# Fitting a nanobody to a nonpolar patch with an acidic rim

The target, a response regulatory domain-containing protein from Nitrososphaerota, posed a problem of mixed chemistry. Its site combined leucines, isoleucines and tyrosines with acidic side chains and exposed loop backbone. A binder had to cover the nonpolar surface while compensating any polar group it cut off from water.

Target sequence: MGKTVLVVEDDLDLIGIYREILELYDFDVKTAVNGKEGVEKFIECKPSLVIMDGDMPILDGYQAFKQIKETDKDANVVIVTGFSEFEPKNVEAIKQGLIKVISKPLGVDELIALAKKYSEISV

Starting nanobody: QLQLVESGGGLVQAGGSMRLSCAASGSTFTNFSGWHRQAPGKQRELVAAIIDDRTRYDDSVKGRFTISRDNTKNTVYLQMNSLKVEDTAVYYCARLRVDSTYSYYWGQGTQVTVSS

The two are predicted to dock like this:
Amino acid sequence: MGKTVLVVEDDLDLIGIYREILELYDFDVKTAVNGKEGVEKFIECKPSLVIMDGDMPILDGYQAFKQIKETDKDANVVIVTGFSEFEPKNVEAIKQGLIKVISKPLGVDELIALAKKYSEISV
Amino acid sequence: QLQLVESGGGLVQAGGSMRLSCAASGSTFTNFSGWHRQAPGKQRELVAAIIDDRTRYDDSVKGRFTISRDNTKNTVYLQMNSLKVEDTAVYYCARLRVDSTYSYYWGQGTQVTVSS
């Protein structure tokens, strides 16, 4: 059985698509629809990888990333955004330990590659 | 513009078989395709999904339904065997083009009614 991936995304159709794709490759998937729920789910299930939408209302993905890192310095978080990776908030997040910023759309192959990379610690 | 047309639904006796088709016209065929269904008073549920050569089925249909794809016809199929009354639902074809848009494309649905 694969490791747990947490998907934090406020678009319900897109979150369902990510789950269906990851489950086709035998990952265990947890979901959250905003940044606050994302932090709560992270603490609850301690996923191997968090795929975080950067552009959410209320508590955005960058604020959620910061809170997650405060609880677990080794958390593996990737932010997916419709904006340029050169935006100051993206540069700052990388400095603070974000693994990667990905410009939307996040393709199927890249999604699976990330999940495999951070769910497999060495065979 | 991508358009999805489901066909093949209708009335069938329990124990029978039916094949649904989902033809796409317009833009590029998606990597991800799936069939969902919604019975009266229930939430829409995933029935089957396919990416390349990987498939996944809901437990309630495993062994009875088969999803497949014909890229030359830009069409996805759902073969439904050993149909049960509880399979009665509107079946929706869904496709995604993940590498160019985040749009999940839905057909209008096709009714499948299984009579006892």

Residues are numbered sequentially along each chain, not by an antibody scheme. All structures and outcomes here came from computational prediction and assessment of the interface, not from measurement.

## 1. T55→S/Y104→S

These replacements shrank one side chain in CDR2 and one in CDR3. The starting nanobody could not be placed reliably on the target, so their earlier contacts were unknown. Given both, it was predicted to bind better, and the variant became the current lead.

S55 grazed target L24, and S104 rested against target I17. Neither replacement could be credited separately.

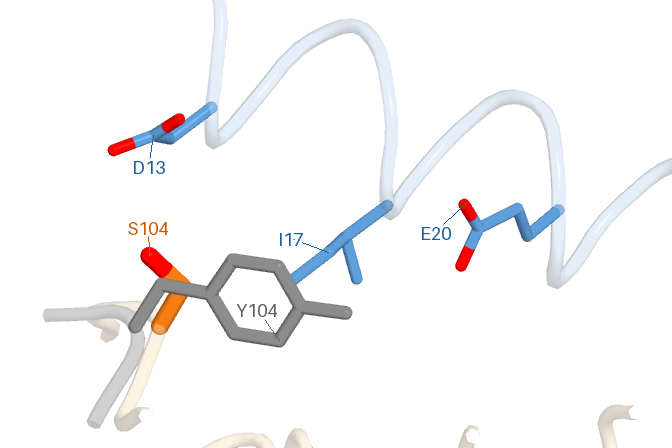
Y104→S beside target D13, I17 and E20, with the old side chain gray, the new one orange and target residues blue. In every panel, a dashed line is a polar contact in that particular model; only those that persist from model to model count as bonds in the text.

## 2. F32→V/I51→N/R54→F

In CDR1, F32 had covered target I17, E20, I21 and L24. In CDR2, I51 and R54 had both touched target L24 and Y25, with R54 also hydrogen-bonding to the L24 backbone and forming a salt bridge with D26. Against the current lead, the computed outcome was strongly negative for binding.

No dependable arrangement emerged. Reduced nonpolar coverage and the lost charge pair may both have contributed.

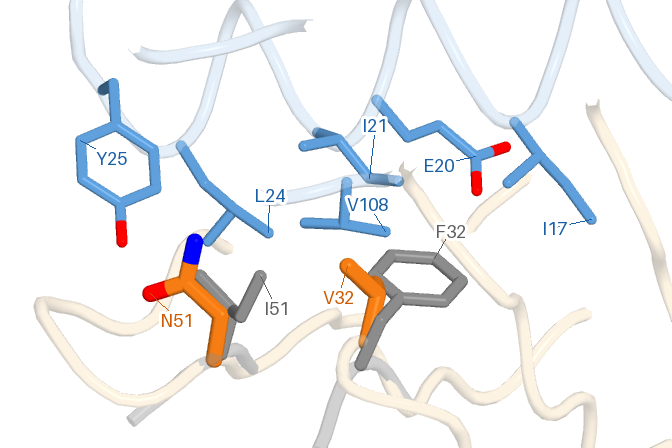
F32→V and I51→N, overlaid on the earlier pose, with target I17, E20, I21, L24, Y25 and V108.

## 3. I51→H/S100→R/S103→Y

I51 had lain against target L24 and Y25. In CDR3, S100 had brushed target P105, while S103 had no lasting contact. Carrying these replacements, the binder formed a stronger predicted interaction and became the current lead.

H51 kept both contacts, reached target V108 and hydrogen-bonded to target Y25, plausibly because its ring offered both packing surface and polar atoms. R100 only skimmed target K104 and P105, and Y103 found no steady partner. This variant alone could not apportion the gain.

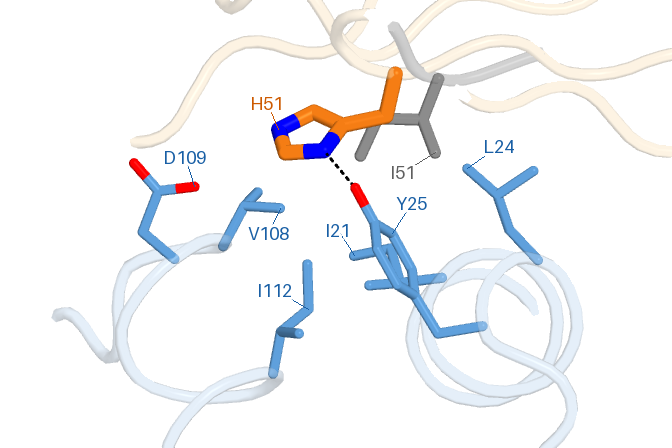
I51→H among target I21, L24, Y25, V108, D109 and I112.

## 4. R56→W/S104→K

R56 in CDR2 had touched target E23 and L24, hydrogen-bonded to the E23 backbone and paired with D26. S104 had grazed target I17. Predicted binding after the replacements was about the same, and the current lead stayed.

W56 retained only the contact with target L24, while the new lysine lay along target I17 and formed a salt bridge with E20. Gains at one position may have offset losses at the other.

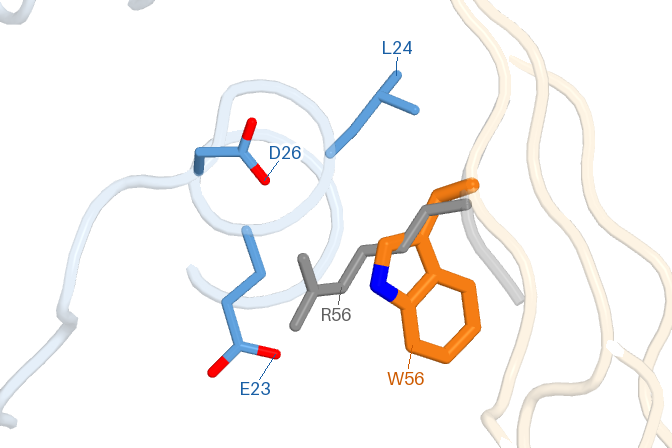
R56→W beside target E23, L24 and D26.

## 5. D52→R/V98→P

D52 in CDR2 had sat near the like charge of target D109, and V98 in CDR3 had rested on target P105. The prediction for this pair: a far worse binder.

The variant could not be positioned with confidence. Although the charge reversal looked complementary, arginine's bulk or proline's constraint on the backbone may have disturbed the fit.

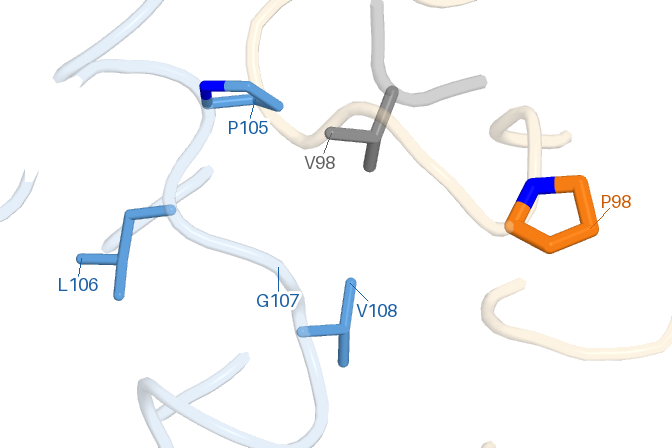
V98→P, overlaid on the earlier pose, with target P105, L106, G107 and V108.

## 6. R54→G/R100→G

R54 had engaged target L24, Y25 and D26, whereas R100 had only brushed target K104 and P105. Given two glycines, the nanobody was expected to bind far worse.

No reliable complex was obtained. The replacements removed two positive charges from the partner of an acidic protein and probably loosened both loops.

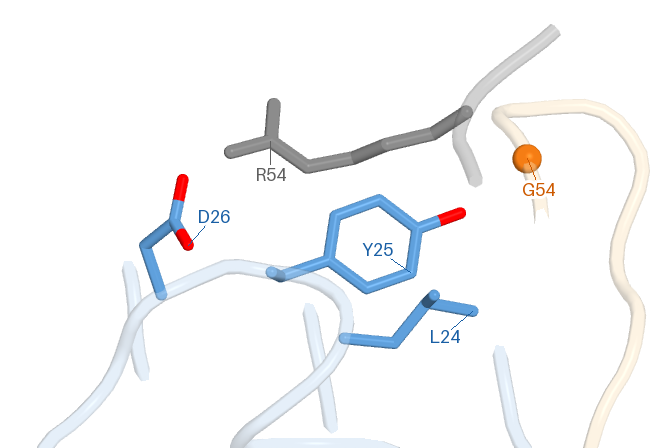
R54→G beside target L24, Y25 and D26.

## 7. F32→R

The F32 ring had lain across target E20, I21 and L24. Computed against the current lead, this single replacement was strongly negative for binding.

The binding geometry became uncertain. Despite the nearby glutamate, this position probably needed a nonpolar face, since burying a charge against isoleucine and leucine is costly.

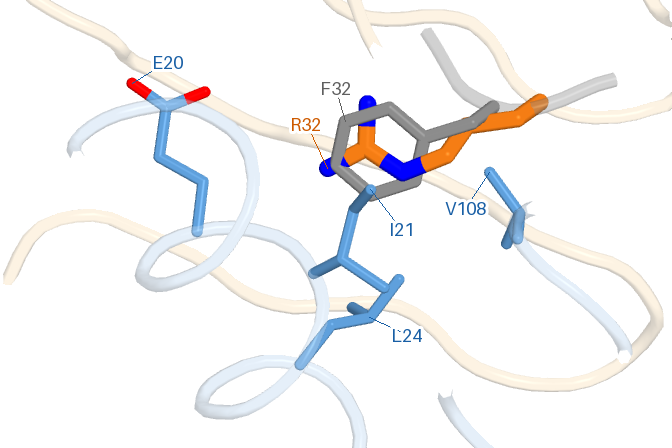
F32→R beside target E20, I21, L24 and V108.

## 8. R100→Y

R100 had made only glancing contact with target K104 and P105. With tyrosine there, the modelled interaction was weaker than that of the current lead.

Y100 had no stable partner. Nearby, binder Y102 lost its packing against target Y18 and L106 and its hydrogen bond to the L106 backbone, suggesting that the effect spread along CDR3.

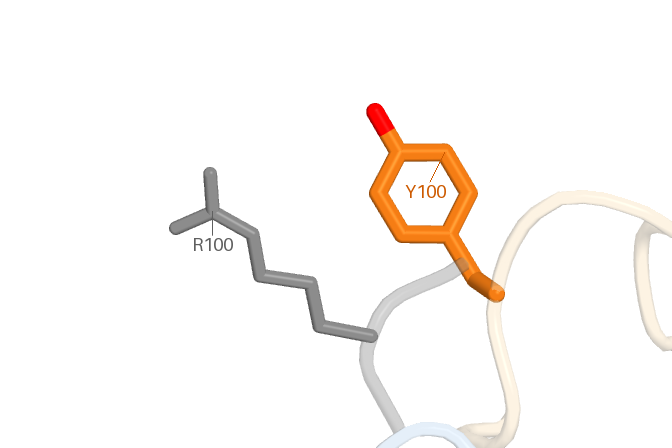
R100→Y, with the old binder overlaid on the new pose and no target residue close enough to draw.

## 9. D52→E/R54→G/Y102→R

D52 had neighbored target D109, and R54 had held target L24, Y25 and D26. Y102 had nestled among target L14, I17, Y18, I21, L106, G107 and L111, hydrogen-bonding to the backbone of L106 and G107. Predicted binding after these replacements was much weaker.

No trustworthy placement remained. A charge in the largely nonpolar pocket was a plausible cause, but so was the loss of R54.

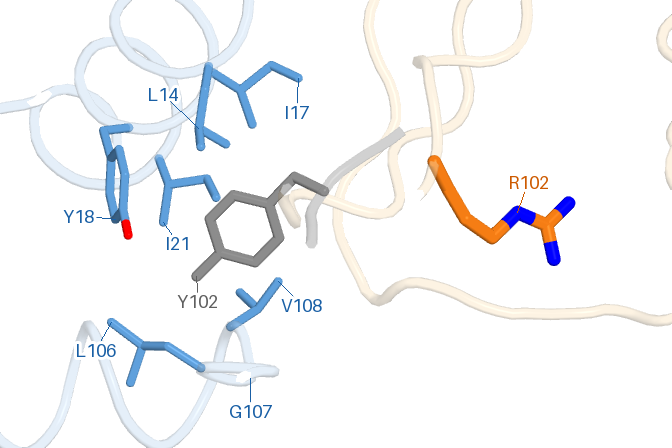
Y102→R, overlaid on the earlier pose, with target L14, I17, Y18, I21, L106, G107 and V108.

## 10. R100→S

This replacement restored the starting serine where arginine had skimmed target K104 and P105. The computed result: a worse binder.

Serine skimmed the same residues, so the contacts did not explain the decline. Since serine and tyrosine both fell short, arginine may have supplied longer-range attraction to the acidic target.

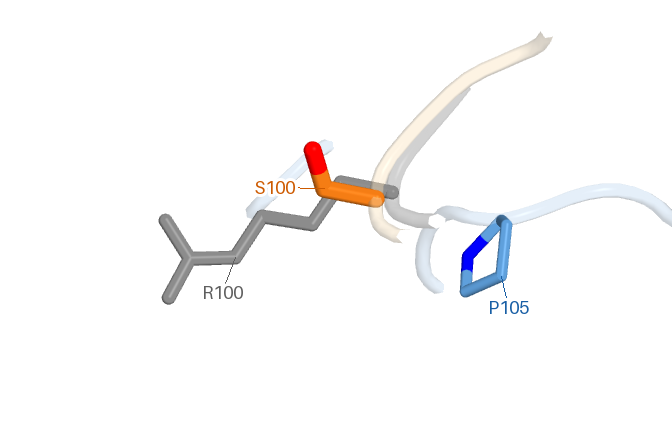
R100→S beside target P105.

## 11. L96→M

L96 in CDR3 had leaned on target I17. Given methionine, the nanobody was predicted to bind worse.

M96 additionally reached target I21 and V108, and new polar contacts appeared elsewhere. However, binder F32 lost contact with target E20, and binder H51 with target V108. The flexible chain may have unsettled its neighbors, though the contacts offered no clear explanation.

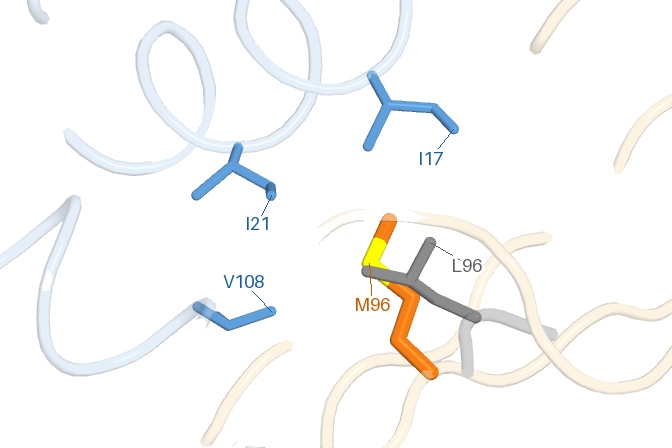
L96→M beside target I17, I21 and V108.

## 12. H51→M/R56→K/R100→T

H51 had touched target L24, Y25 and V108; R56 had engaged target E23, L24 and D26; R100 had brushed target K104 and P105. Relative to the current lead, the computed effect on binding was negative.

M51 met target I21, Y25, V108 and I112 but lacked histidine's hydrogen bond. K56 kept only packing against target E23, and T100 grazed target P105. Lost polar contacts may have mattered, although replacing R100 alone had already been unfavorable.

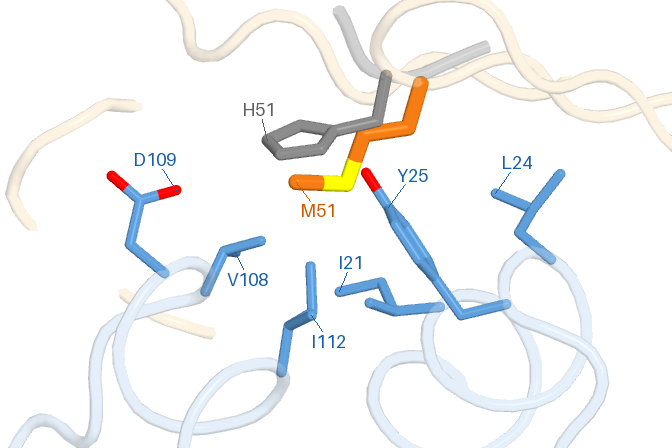
H51→M among target I21, L24, Y25, V108, D109 and I112.

## 13. R54→I/R56→W/Y102→F

Both arginines had paired with target D26 and bonded to the target backbone, while Y102 had bonded to target L106 and G107 from its pocket. Carrying these replacements, the binder formed a far weaker predicted interaction.

Its position could not be established. Losing both salt bridges and the tyrosine hydroxyl probably removed too much polar anchoring.

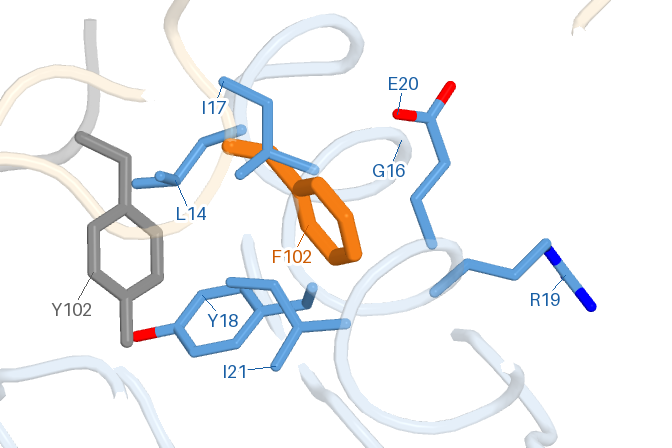
Y102→F, overlaid on the earlier pose, with target L14 and G16 through I21.

## 14. F32→Y/R56→K/S104→W

F32 had covered target E20, I21 and L24, R56 had engaged target E23, L24 and D26, and S104 had grazed target I17. Modelled binding afterward was much weaker.

Y32 hydrogen-bonded to target E20 and still covered I21 and L24, while W104 lay on target I17. K56 kept the backbone bond to target E23 but lost the salt bridge to D26. That loss, or crowding by the larger aromatic side chains, may have outweighed the new bond.

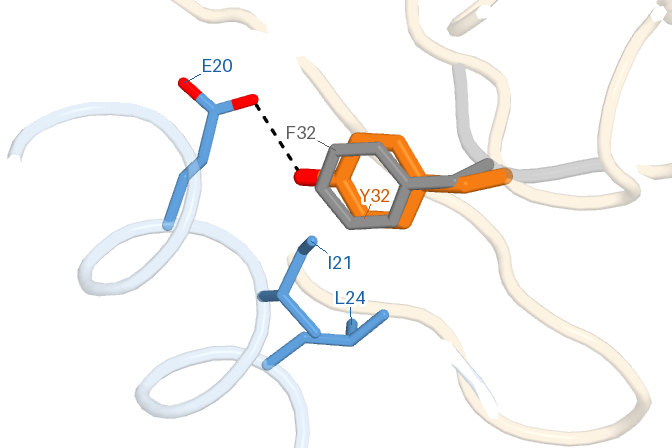
F32→Y beside target E20, I21 and L24.

## 15. S104→Y

This replacement restored the starting tyrosine where serine had scarcely reached target I17. The prediction: a far better binder, which became the current lead.

Y104 lay against target I17 and E20 and hydrogen-bonded to E20. Its ring and hydroxyl apparently suited this boundary between nonpolar and acidic surface. In hindsight, T55→S more likely drove the first variant's gain, although the surrounding sequence had since changed.

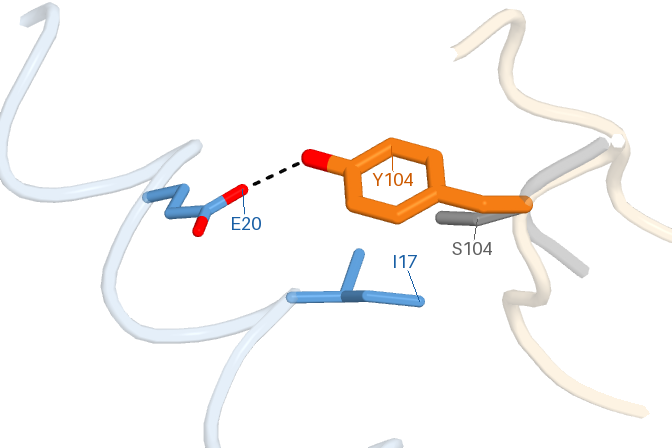
S104→Y beside target I17 and E20.

## 16. R54→W/R56→K/Y102→M

R54 and R56 had shared target D26, and Y102 had bridged the target's helix and its L106–G107 backbone. Given these replacements, the nanobody was expected to bind far worse.

W54 still touched target L24 and Y25, K56 held target E23 and L24, and M102 met target L14, I17, Y18, I21 and V108. Both salt bridges and three hydrogen bonds to the target backbone were gone, suggesting that packing could not substitute for them.

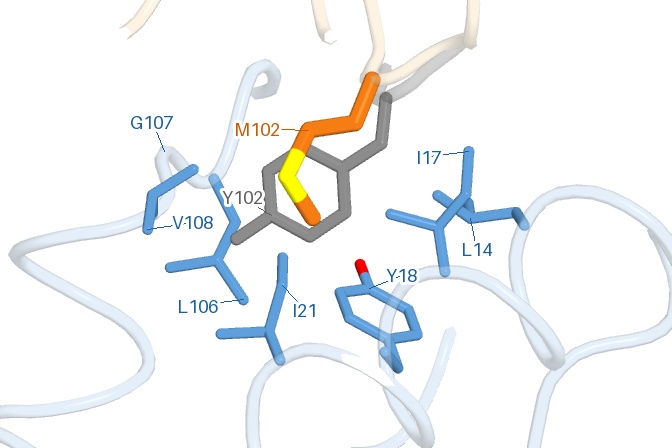
Y102→M among target L14, I17, Y18, I21, L106, G107 and V108.

## What the predictions favored

The best design overall was variant 15, which differed from the start by I51→H/T55→S/S100→R/S103→Y. It had a confidently modelled interface and far better predicted binding than the start.

Final nanobody: QLQLVESGGGLVQAGGSMRLSCAASGSTFTNFSGWHRQAPGKQRELVAAIHDDRSRYDDSVKGRFTISRDNTKNTVYLQMNSLKVEDTAVYYCARLRVDRTYYYYWGQGTQVTVSS

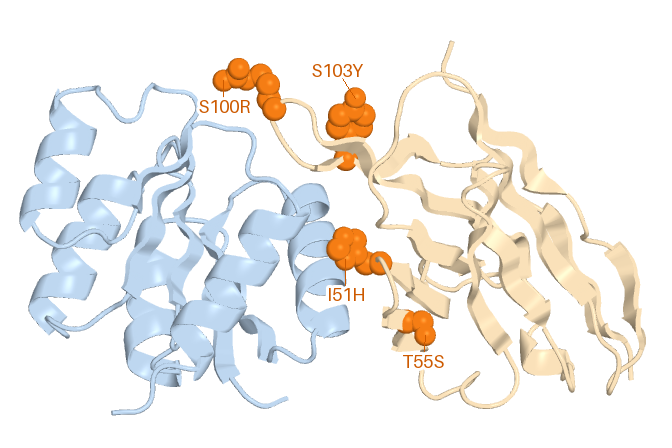
The final complex, with the target pale blue, the binder pale orange and side chains differing from the start as orange spheres.

The predictions favored aromatic side chains over the target's nonpolar patch: phenylalanine at binder position 32, and tyrosines at 102 and 104, where hydrogen-bond partners were within reach. Binder L96, V98, T101 and framework L46 supplied surrounding packing. At the rim, the preferred binder used H51 to hydrogen-bond with target Y25 and D109, and R54 and R56 to hold target D26 and nearby backbone. Arginine was also favored at 100 despite little direct contact.

Single replacements supported the choices at binder positions 32, 96, 100 and 104; the rest relied on contacts and combined changes. The predictions argued against putting charge onto the nonpolar patch, using methionine at 96, or trading several polar anchors for packing alone, and less directly against glycine or proline at the loop positions where they were tried.